Substitutions in a nanobody directed at an ester cyclase

The target is an ester cyclase from Bacteroidota, and the sequence used here may be one domain of the protein. Its site is made mostly of loops and helices, and offers aromatic and aliphatic side chains alongside backbone groups available for hydrogen bonding.

Target sequence: MNKGKLEEFNETNFSPTVLFHMAPENVVGINDARTYYGHFLTGFSSIKFKIKEVFGQGNKLTKHWVFSGVHTGDFFGIPVTDLPVTLQGSTIVRMENGIIMEEQDFFDNLDLLTQLGVY

Starting nanobody sequence: QVQLVESGGGSVQAGGSLRLSCAASGYTSSIILIAWFRQAPGKGDERVAVISRRNSITNYADSVKGRFTISQDNAKNTVYLQMNSLKPEDTALYYCASLGLSDNPLGYSNWGQGTQVTVSS

This is the structural model for those sequences.
């Protein structure tokens, strides 16, 4: 099982004040970021998270990834559907001295919500 | 922009009932979910109920199952929380939030200011 991004949240990899760009308000700090991504671990089973490619310039990286899983738990209050989800996206990361300072995820929310049956 | 305004809070004795309203205005067609959250003194936020706009699928926190009912009237763009068999531990600031298509990544992007519920022994 890929426990993925949640296990990566620690002060070795992330600034304690790491900034995650989200709308309408950003998430600041490792603990709030763990809470957000924890929804995916709670909501899905058989999770696979694959980095397809990474490229960077200077202190920024872009990751192209695929997430898949089966909706077997609570996900933002959406009742269990047992439907499979496959979601592609990218993440822009800013680093300083090997420490992640900022992240922003990009993926198709409409596609996700449609696969979950609420759109 | 979506705006959310709560109403219906107040004081009630244990065992009583209250009905909260969350009125949505603005670009309400973008709303996928509306949820009720509560903030009790000395505790973190708790999501107590969620409803999906398009198909009225609901979810409840274990702490309120069987006592609270979330519902909606789409003609009025309003979501309700019927709170029955209230207990002193239900005392909190109750507020609604919406999750919409424009959230990046997913998250509740619009928040109401809240309405206070106080349950006396």
């Amino acid at each position: 099982m890929n426990k993925g991004k949640l296990e990566e949240f620690n002060e070795t990899n992330f600034s304690p004040t790491v900034l995650f760009h989200m709308a309408p308000e950003n998430v600041v700090g490792i603990n709030d970021a763990r809470t957000y991504y924890g929804h995916f671990l709670t909501g899905f089973s058989s999770i696979k998270f694959k980095i397809k490619e990474v490229f960077g310039q200077g202190n920024k990286l872009t990751k192209h990834w695929v997430f898949s899983g089966v909706h077997t738990g609570d996900f933002f209050g959406i009742p269990v559907t047992d439907l499979p989800v496959t979601l592609q996206g990218s993440t822009i990361v800013r680093m300083e001295n090997g420490i992640i300072m900022e992240e922003q995820d990009f993926f198709d929310n409409l596609d996700l919500l449609t696969q979950l049956g609420v759109y | 922009q979506v705006q959310l305004v709560e109403s219906g809070g107040g004081s009630v004795q244990a065992g009583g009932s209250l009905r909260l309203s969350c009125a949505a205005s603005g670009y309400t067609s973008s709303i996928i979910l509306i949820a009720w959250f509560r903030q009790a003194p000395g505790k973190g936020d708790e999501r107590v109920a969620v409803i999906s706009r398009r198909n009225s699928i609901t979810n409840y926190a274990d702490s309120v199952k069987g006592r609270f009912t979330i519902s909606q009237d789409n003609a009025k763009n309003t979501v309700y929380l019927q709170m029955n068999s209230l207990k002193p531990e239900d005392t909190a600031l109750y507020y609604c939030a919406s999750l919409g298509l424009s959230d990046n990544p997913l998250g509740y992007s619009n928040w109401g200011q809240g309405t206070q519920v106080t349950v006396s022994s």

Residues are numbered sequentially along each chain, not by an antibody scheme. All structures and binding outcomes here are computed predictions, with no affinity measurement behind them.

At the start, the nanobody's CDR3 lies against target residues including Tyr36, Phe75, Phe76, Asn109 and Leu113, and reaches the loop from Met22 to Pro24. CDR1 meets target Ile78, Leu113 and Tyr119, while CDR2 spans the target loops around Pro79 and Val118. Framework Arg47 forms a salt bridge with target Asp74. Each step makes one substitution in the baseline, which is the best design so far.

Step 1, S109Q in CDR3, leaves predicted binding about the same. The binder's serine rests against target Pro24, whereas the longer glutamine only grazes it. The extra length finds no new partner, and the starting design remains the baseline.

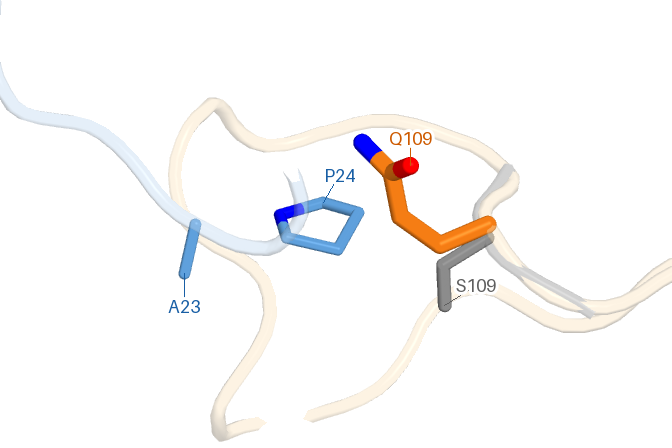
S109Q near target Ala23 and Pro24, with the old binder laid onto the new pose, the old side chain in gray, the new one in orange and target residues in blue. Dashes in these pictures mark polar contacts in a single prediction; the text goes by what most predictions agree on, which may be fewer bonds.

In step 2, the CDR3 substitution D103A also makes no clear difference to predicted binding. This binder residue hydrogen-bonds to target Asn109 through its backbone, and alanine keeps that bond. The carboxylate therefore seems to contribute little. With nothing gained, the baseline retains aspartate.

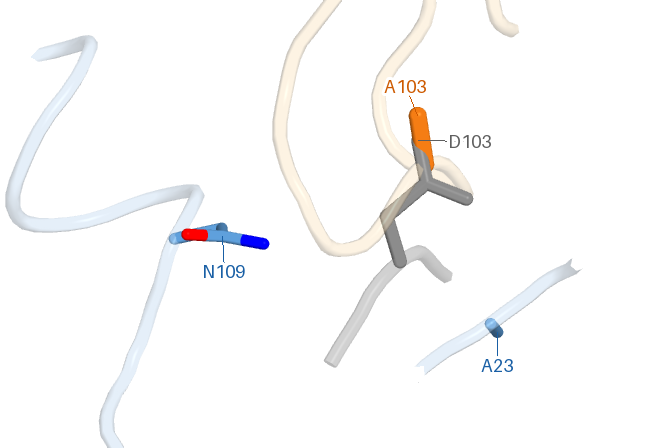
D103A beside target Ala23 and Asn109.

Step 3 tries S109I and gives a large predicted loss. Where serine contacted target Pro24, no contacts can be assigned to isoleucine, because the variant cannot be placed reliably on the target. Since glutamine is tolerated, length alone is an unlikely cause; branching near the backbone or the loss of polarity may matter more. Serine stays.

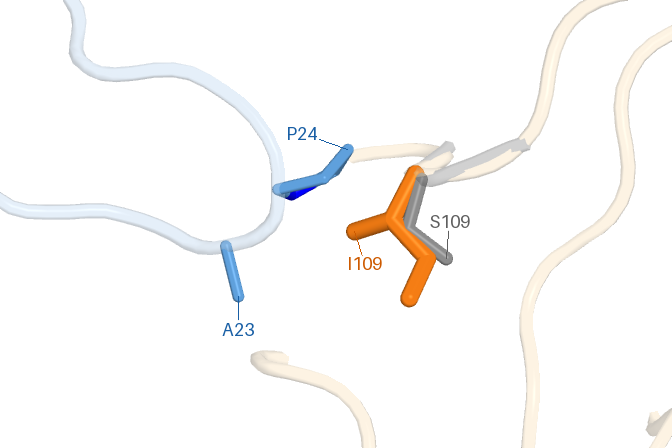
S109I laid onto the earlier design's pose, near target Ala23 and Pro24.

With L33P in CDR1, step 4, the nanobody is predicted to bind far more weakly. The binder's Leu33 lies against target Ile78, but the proline variant has no dependable binding arrangement. Proline restricts the backbone and lacks an amide hydrogen, so it may distort the local fold as well as remove a hydrophobic contact. The substitution is dropped.

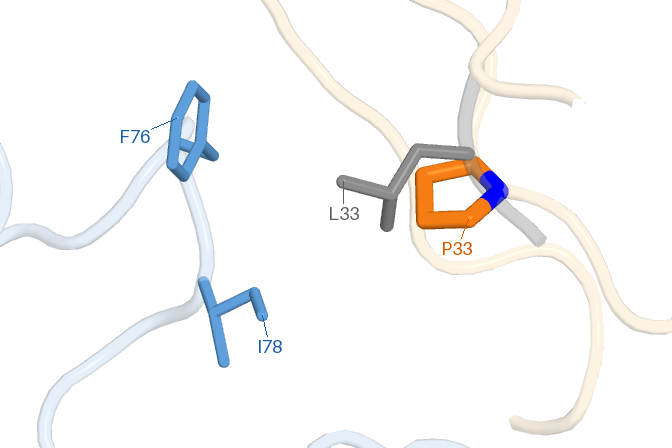
L33P superimposed on the earlier design's pose, with target Phe76 and Ile78.

Step 5 makes L106I in CDR3, for a large predicted gain. The binder's leucine contacts target Phe75, Phe76, Asn109, Leu112 and Leu113, and its backbone hydrogen-bonds to Tyr36. Isoleucine keeps that bond and the contacts with both phenylalanines and Leu113. Elsewhere, binder Asn59 gains a hydrogen bond to the backbone of target Gly77.

The two side chains are isomers, so the benefit probably comes from shape: moving the branch toward the backbone may let the nanobody settle better against this hydrophobic patch. The local contacts alone do not explain so large a change. The L106I variant becomes the baseline.

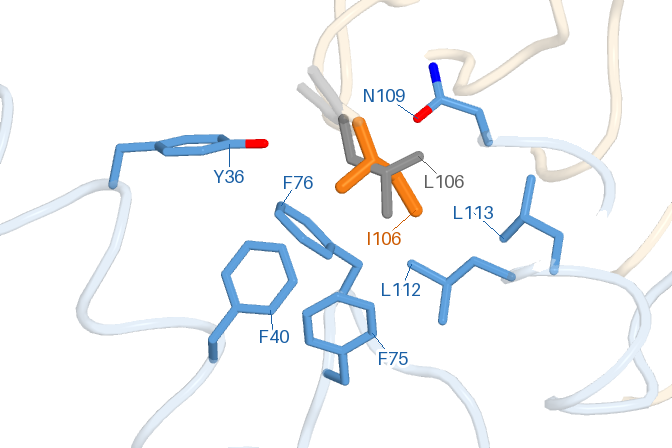
L106I among target Tyr36, Phe40, Phe75, Phe76, Asn109, Leu112 and Leu113.

L33M, in step 6, produces a large predicted loss. In this baseline, binder Leu33 touches target Ile78 and Val118, and methionine reaches both too. Nearby contacts rearrange: binder Arg47 leaves target Phe76 and bonds to the Gly77 backbone, while target Pro79 exchanges binder Ile57 for Arg47 and Val50. A flexible, unbranched side chain may support this region less well than leucine, which is retained.

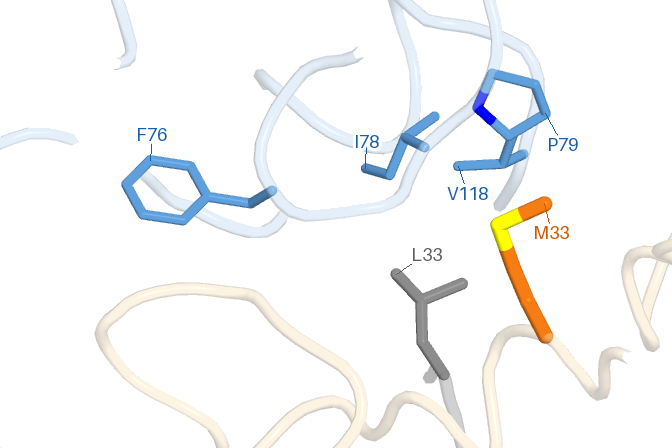
L33M with target Phe76, Ile78, Pro79 and Val118.

Step 7 introduces S52D in CDR2, and predicted binding is much weaker. The binder's small serine sits against target Val118. With aspartate, the nanobody adopts a different pose, in which the new residue only brushes target Thr42. A charge is costly to bury beside a hydrophobic side chain, which could explain the move. The baseline is unchanged.

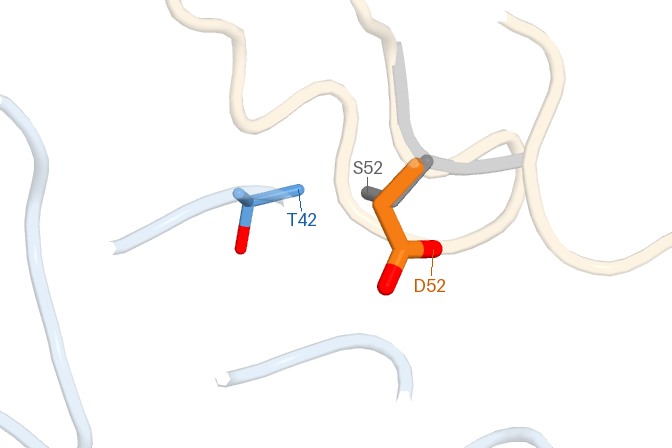
S52D near target Thr42, with the old binder laid onto the new pose.

In step 8, Y108D in CDR3 brings a large predicted loss. Binder Tyr108 both presses against target Phe76 and hydrogen-bonds to its backbone. The aspartate variant yields no trustworthy pose, but a short, charged side chain is unlikely to replace either the ring's surface or its reach. Tyrosine is kept.

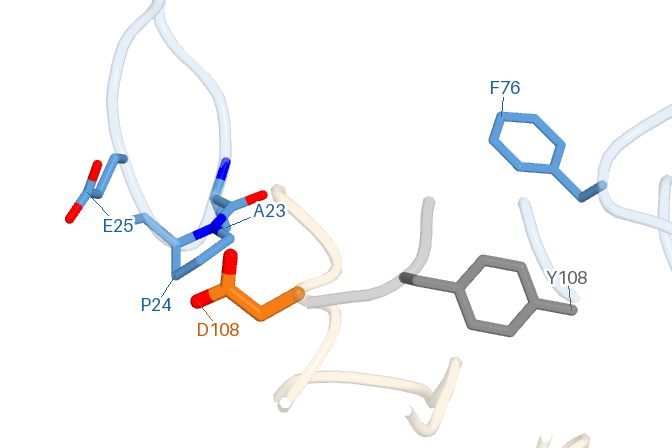
Y108D laid onto the earlier design's pose, with target Ala23, Pro24, Glu25 and Phe76.

Step 9 makes I32V in CDR1, and the variant is predicted to bind more tightly. Valine is one carbon smaller than isoleucine yet touches the same target residues, Leu113, Val118 and Tyr119. The differences appear in CDR3, where the backbones of binder Gly100 and Leu101 gain hydrogen bonds to target Asn109, and Leu101 gains contact with target Tyr119. Binder Ile106 loses its backbone bond to target Tyr36.

Trimming the side chain may give the neighbouring loop room to settle. The baseline now carries both I32V and L106I.

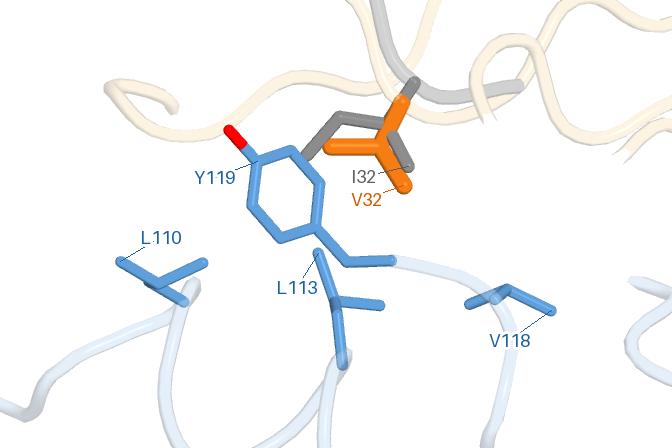
I32V beside target Leu110, Leu113, Val118 and Tyr119.

N59G in CDR2 is step 10, and the result is a predicted loss. Binder Asn59 hydrogen-bonds to the backbone of target Gly77 and leans on Pro79, whereas glycine hardly reaches either. Binder Ile106 recovers its bond to target Tyr36, but Gly100 loses its bond to target Asn109. The asparagine side chain appears useful for holding the target loop, and it stays.

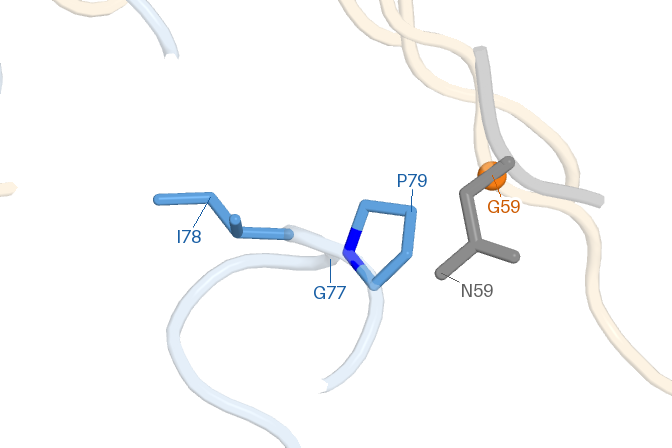
N59G alongside target Gly77, Ile78 and Pro79.

Step 11, I106W, leads to a large predicted loss. In the current baseline, binder Ile106 nestles among target Tyr36, Phe40, Phe75, Phe76, Phe107, Asn109 and Leu113. Tryptophan gives up Tyr36 and Phe40 and reaches Ile78 and Leu112 instead. The pose shifts, altering the contacts of binder Arg47 and Val50. The pocket probably cannot take the bulky ring without displacing the nanobody, so isoleucine remains.

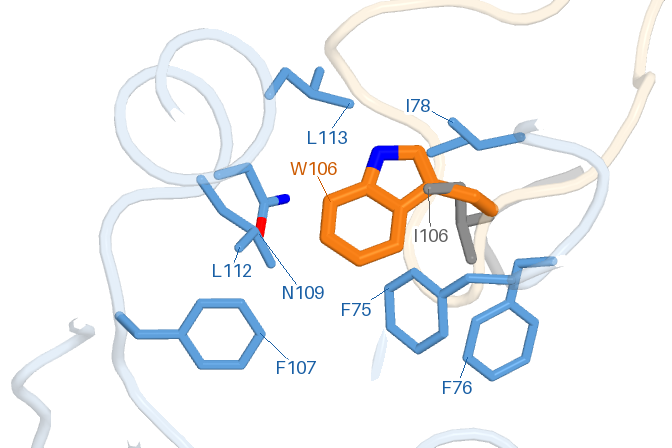
I106W with the old binder laid onto the new pose, among target Phe75, Phe76, Ile78, Phe107, Asn109, Leu112 and Leu113.

For step 12, S52R is predicted to weaken binding greatly. Arginine preserves serine's contact with target Val118 and adds a hydrogen bond to the Gly117 backbone. However, binder Asn55 loses its own bond to that backbone, Leu33 leaves target Val118, and Arg54 no longer lies against target Tyr119. Together with the aspartate result, this suggests that the position suits a small, uncharged residue. The baseline keeps serine.

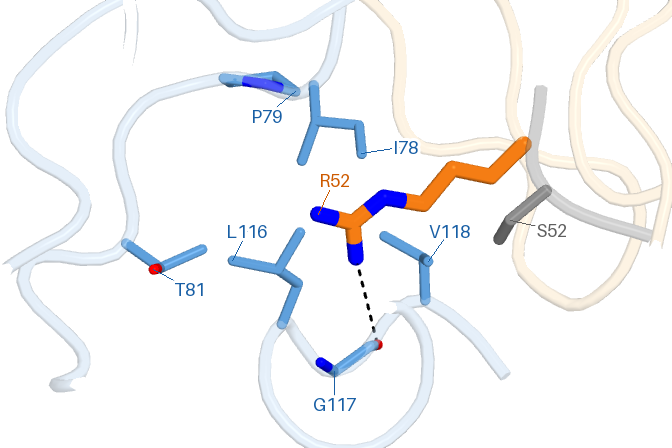
S52R near target Ile78, Pro79, Thr81, Leu116, Gly117 and Val118.

Step 13 tests D103T, which is predicted to bind more weakly. Threonine retains the backbone bond to target Asn109, but binder Leu101 loses its bond to that residue and Asn55 loses contact with target Val118. New contacts at binder Pro105 and Ile106 apparently do not compensate. Because alanine was tolerated in the starting design, threonine's branching is a likelier cause than the missing charge. The substitution is not carried forward.

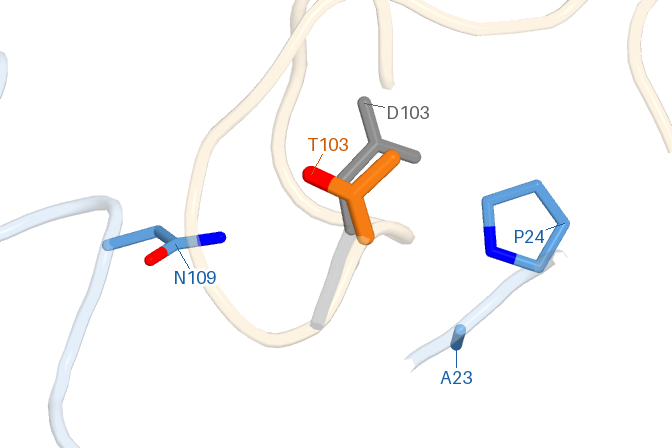
D103T with target Ala23, Pro24 and Asn109.

In step 14, L33F gives a large predicted loss. Phenylalanine touches target Ile78 and Val118 as leucine does, but binder Val32, Ser52 and Asn55 all lose contact with Val118. The ring may hold that target loop away from its other partners. Since proline and methionine also fare badly, leucine's particular shape seems to matter beyond its hydrophobicity, and it stays in place.

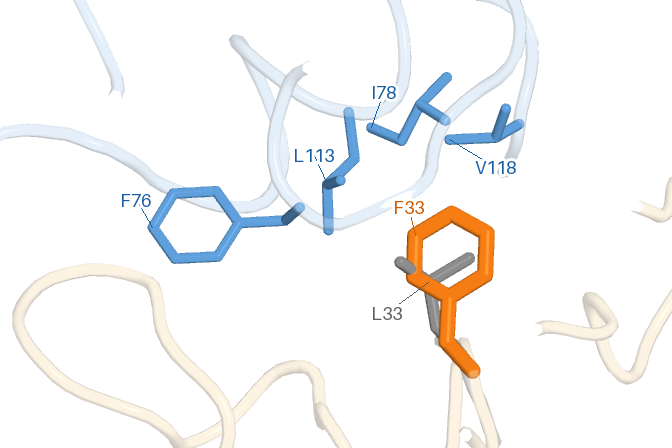
L33F beside target Phe76, Ile78, Leu113 and Val118.

G100Q in CDR3, step 15, results in a predicted loss. The backbone of binder Gly100 hydrogen-bonds to target Asn109, while glutamine makes no consistent contact with the target. Asn109 also loses its bond from binder Leu101 and its contact with Ile106, although Ile106 gains interactions with target Tyr36 and Leu112. Glycine may allow a loop shape that is harder to adopt with a side chain, and it is retained.

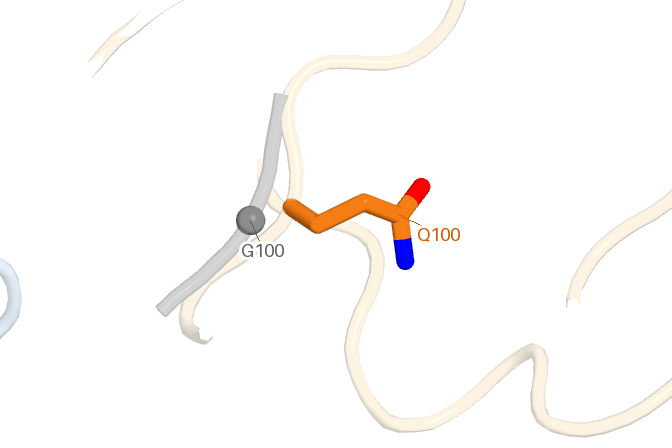
G100Q, with no target residue close enough to be drawn.

Step 16 makes L101N in CDR3, and the nanobody is predicted to bind far more weakly. Like leucine, asparagine contacts target Leu110 and Tyr119, and it adds a hydrogen bond to Tyr119. It loses the backbone bond to target Asn109, however, and binder Asn104 loses its backbone pairing with target Ala23. A polar amide is probably a poor replacement for leucine against this largely nonpolar surface. The baseline stands.

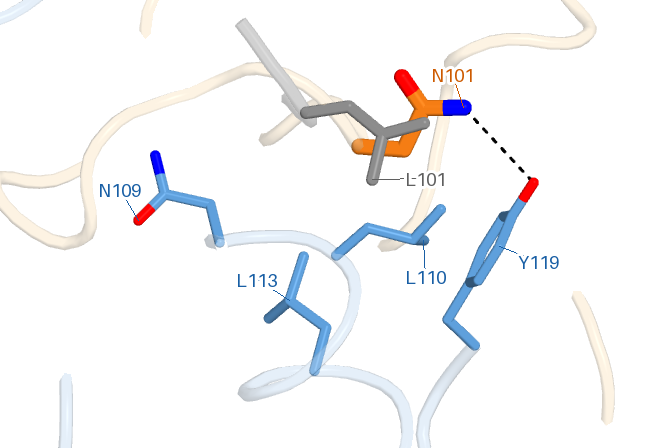
L101N among target Asn109, Leu110, Leu113 and Tyr119.

In step 17, the CDR3 substitution P105G causes a predicted loss. The binder's proline ring rests on target Met22 and Tyr36. Glycine gives up those contacts and makes a backbone bond to target Asn109, while binder Leu101 and Asp103 lose theirs. Binder Asn104 picks up target Met22 but loses its bond to the backbone of target Asp105. Proline likely supplies both contact surface and loop rigidity, and it is kept.

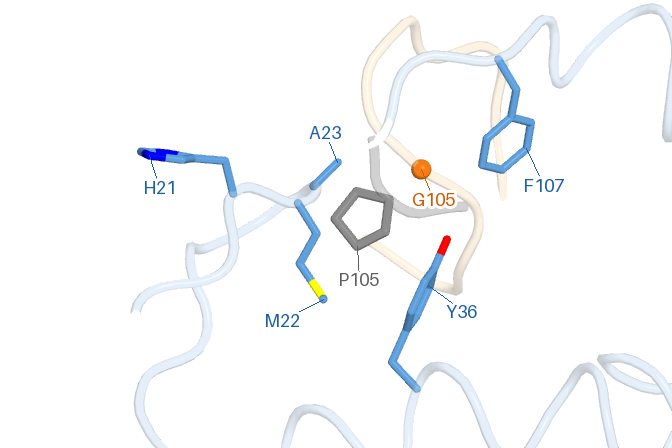
P105G near target His21, Met22, Ala23, Tyr36 and Phe107.

The best design overall carries I32V and L106I. It is predicted to bind far more tightly than the starting nanobody, and its interface is modelled with confidence.

Final nanobody sequence: QVQLVESGGGSVQAGGSLRLSCAASGYTSSIVLIAWFRQAPGKGDERVAVISRRNSITNYADSVKGRFTISQDNAKNTVYLQMNSLKPEDTALYYCASLGLSDNPIGYSNWGQGTQVTVSS

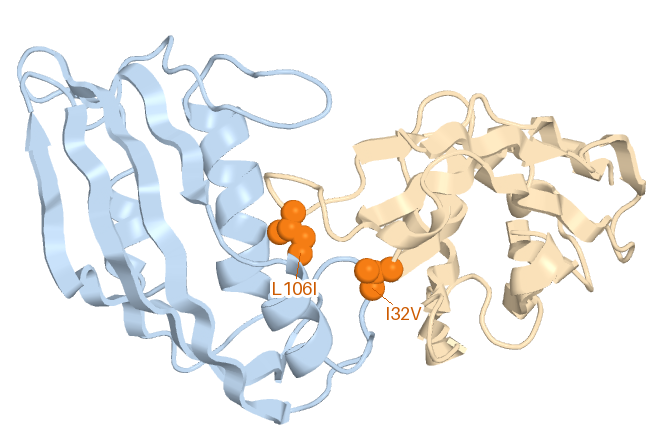
The whole final complex, with the target in pale blue, the binder in pale orange and the I32V and L106I side chains as orange spheres.

Against this target, the predictions favor hydrophobic side chains of closely fitted shape. On the binder, that means isoleucine at 106 in the pocket lined by target Tyr36, Phe40, Phe75, Phe76 and Leu113, valine at 32 against target Leu113, Val118 and Tyr119, and leucine at 33 against target Ile78 and Val118. Binder Leu101 covers target Leu110 and Tyr119, Pro105 meets target Met22 and Tyr36, and Tyr108 supplies a ring and a hydrogen bond at target Phe76.

Around these contacts, the predictions favor a CDR3 backbone able to bond to target Asn109 and Ala23, with glycine at binder position 100. They also favor a small, neutral residue at 52 and an asparagine at 59 that reaches the backbone of target Gly77. The salt bridge from binder Arg47 to target Asp74 persists, though no substitution tests its value. Binder positions 103 and 109 tolerate alanine and glutamine respectively, but fare worse with the beta-branched residues tried. The changes to avoid are bulky rings at 33 or 106, proline or methionine at 33, charge at 52, aspartate at 108, a polar residue at 101, and glycine at 59 or 105.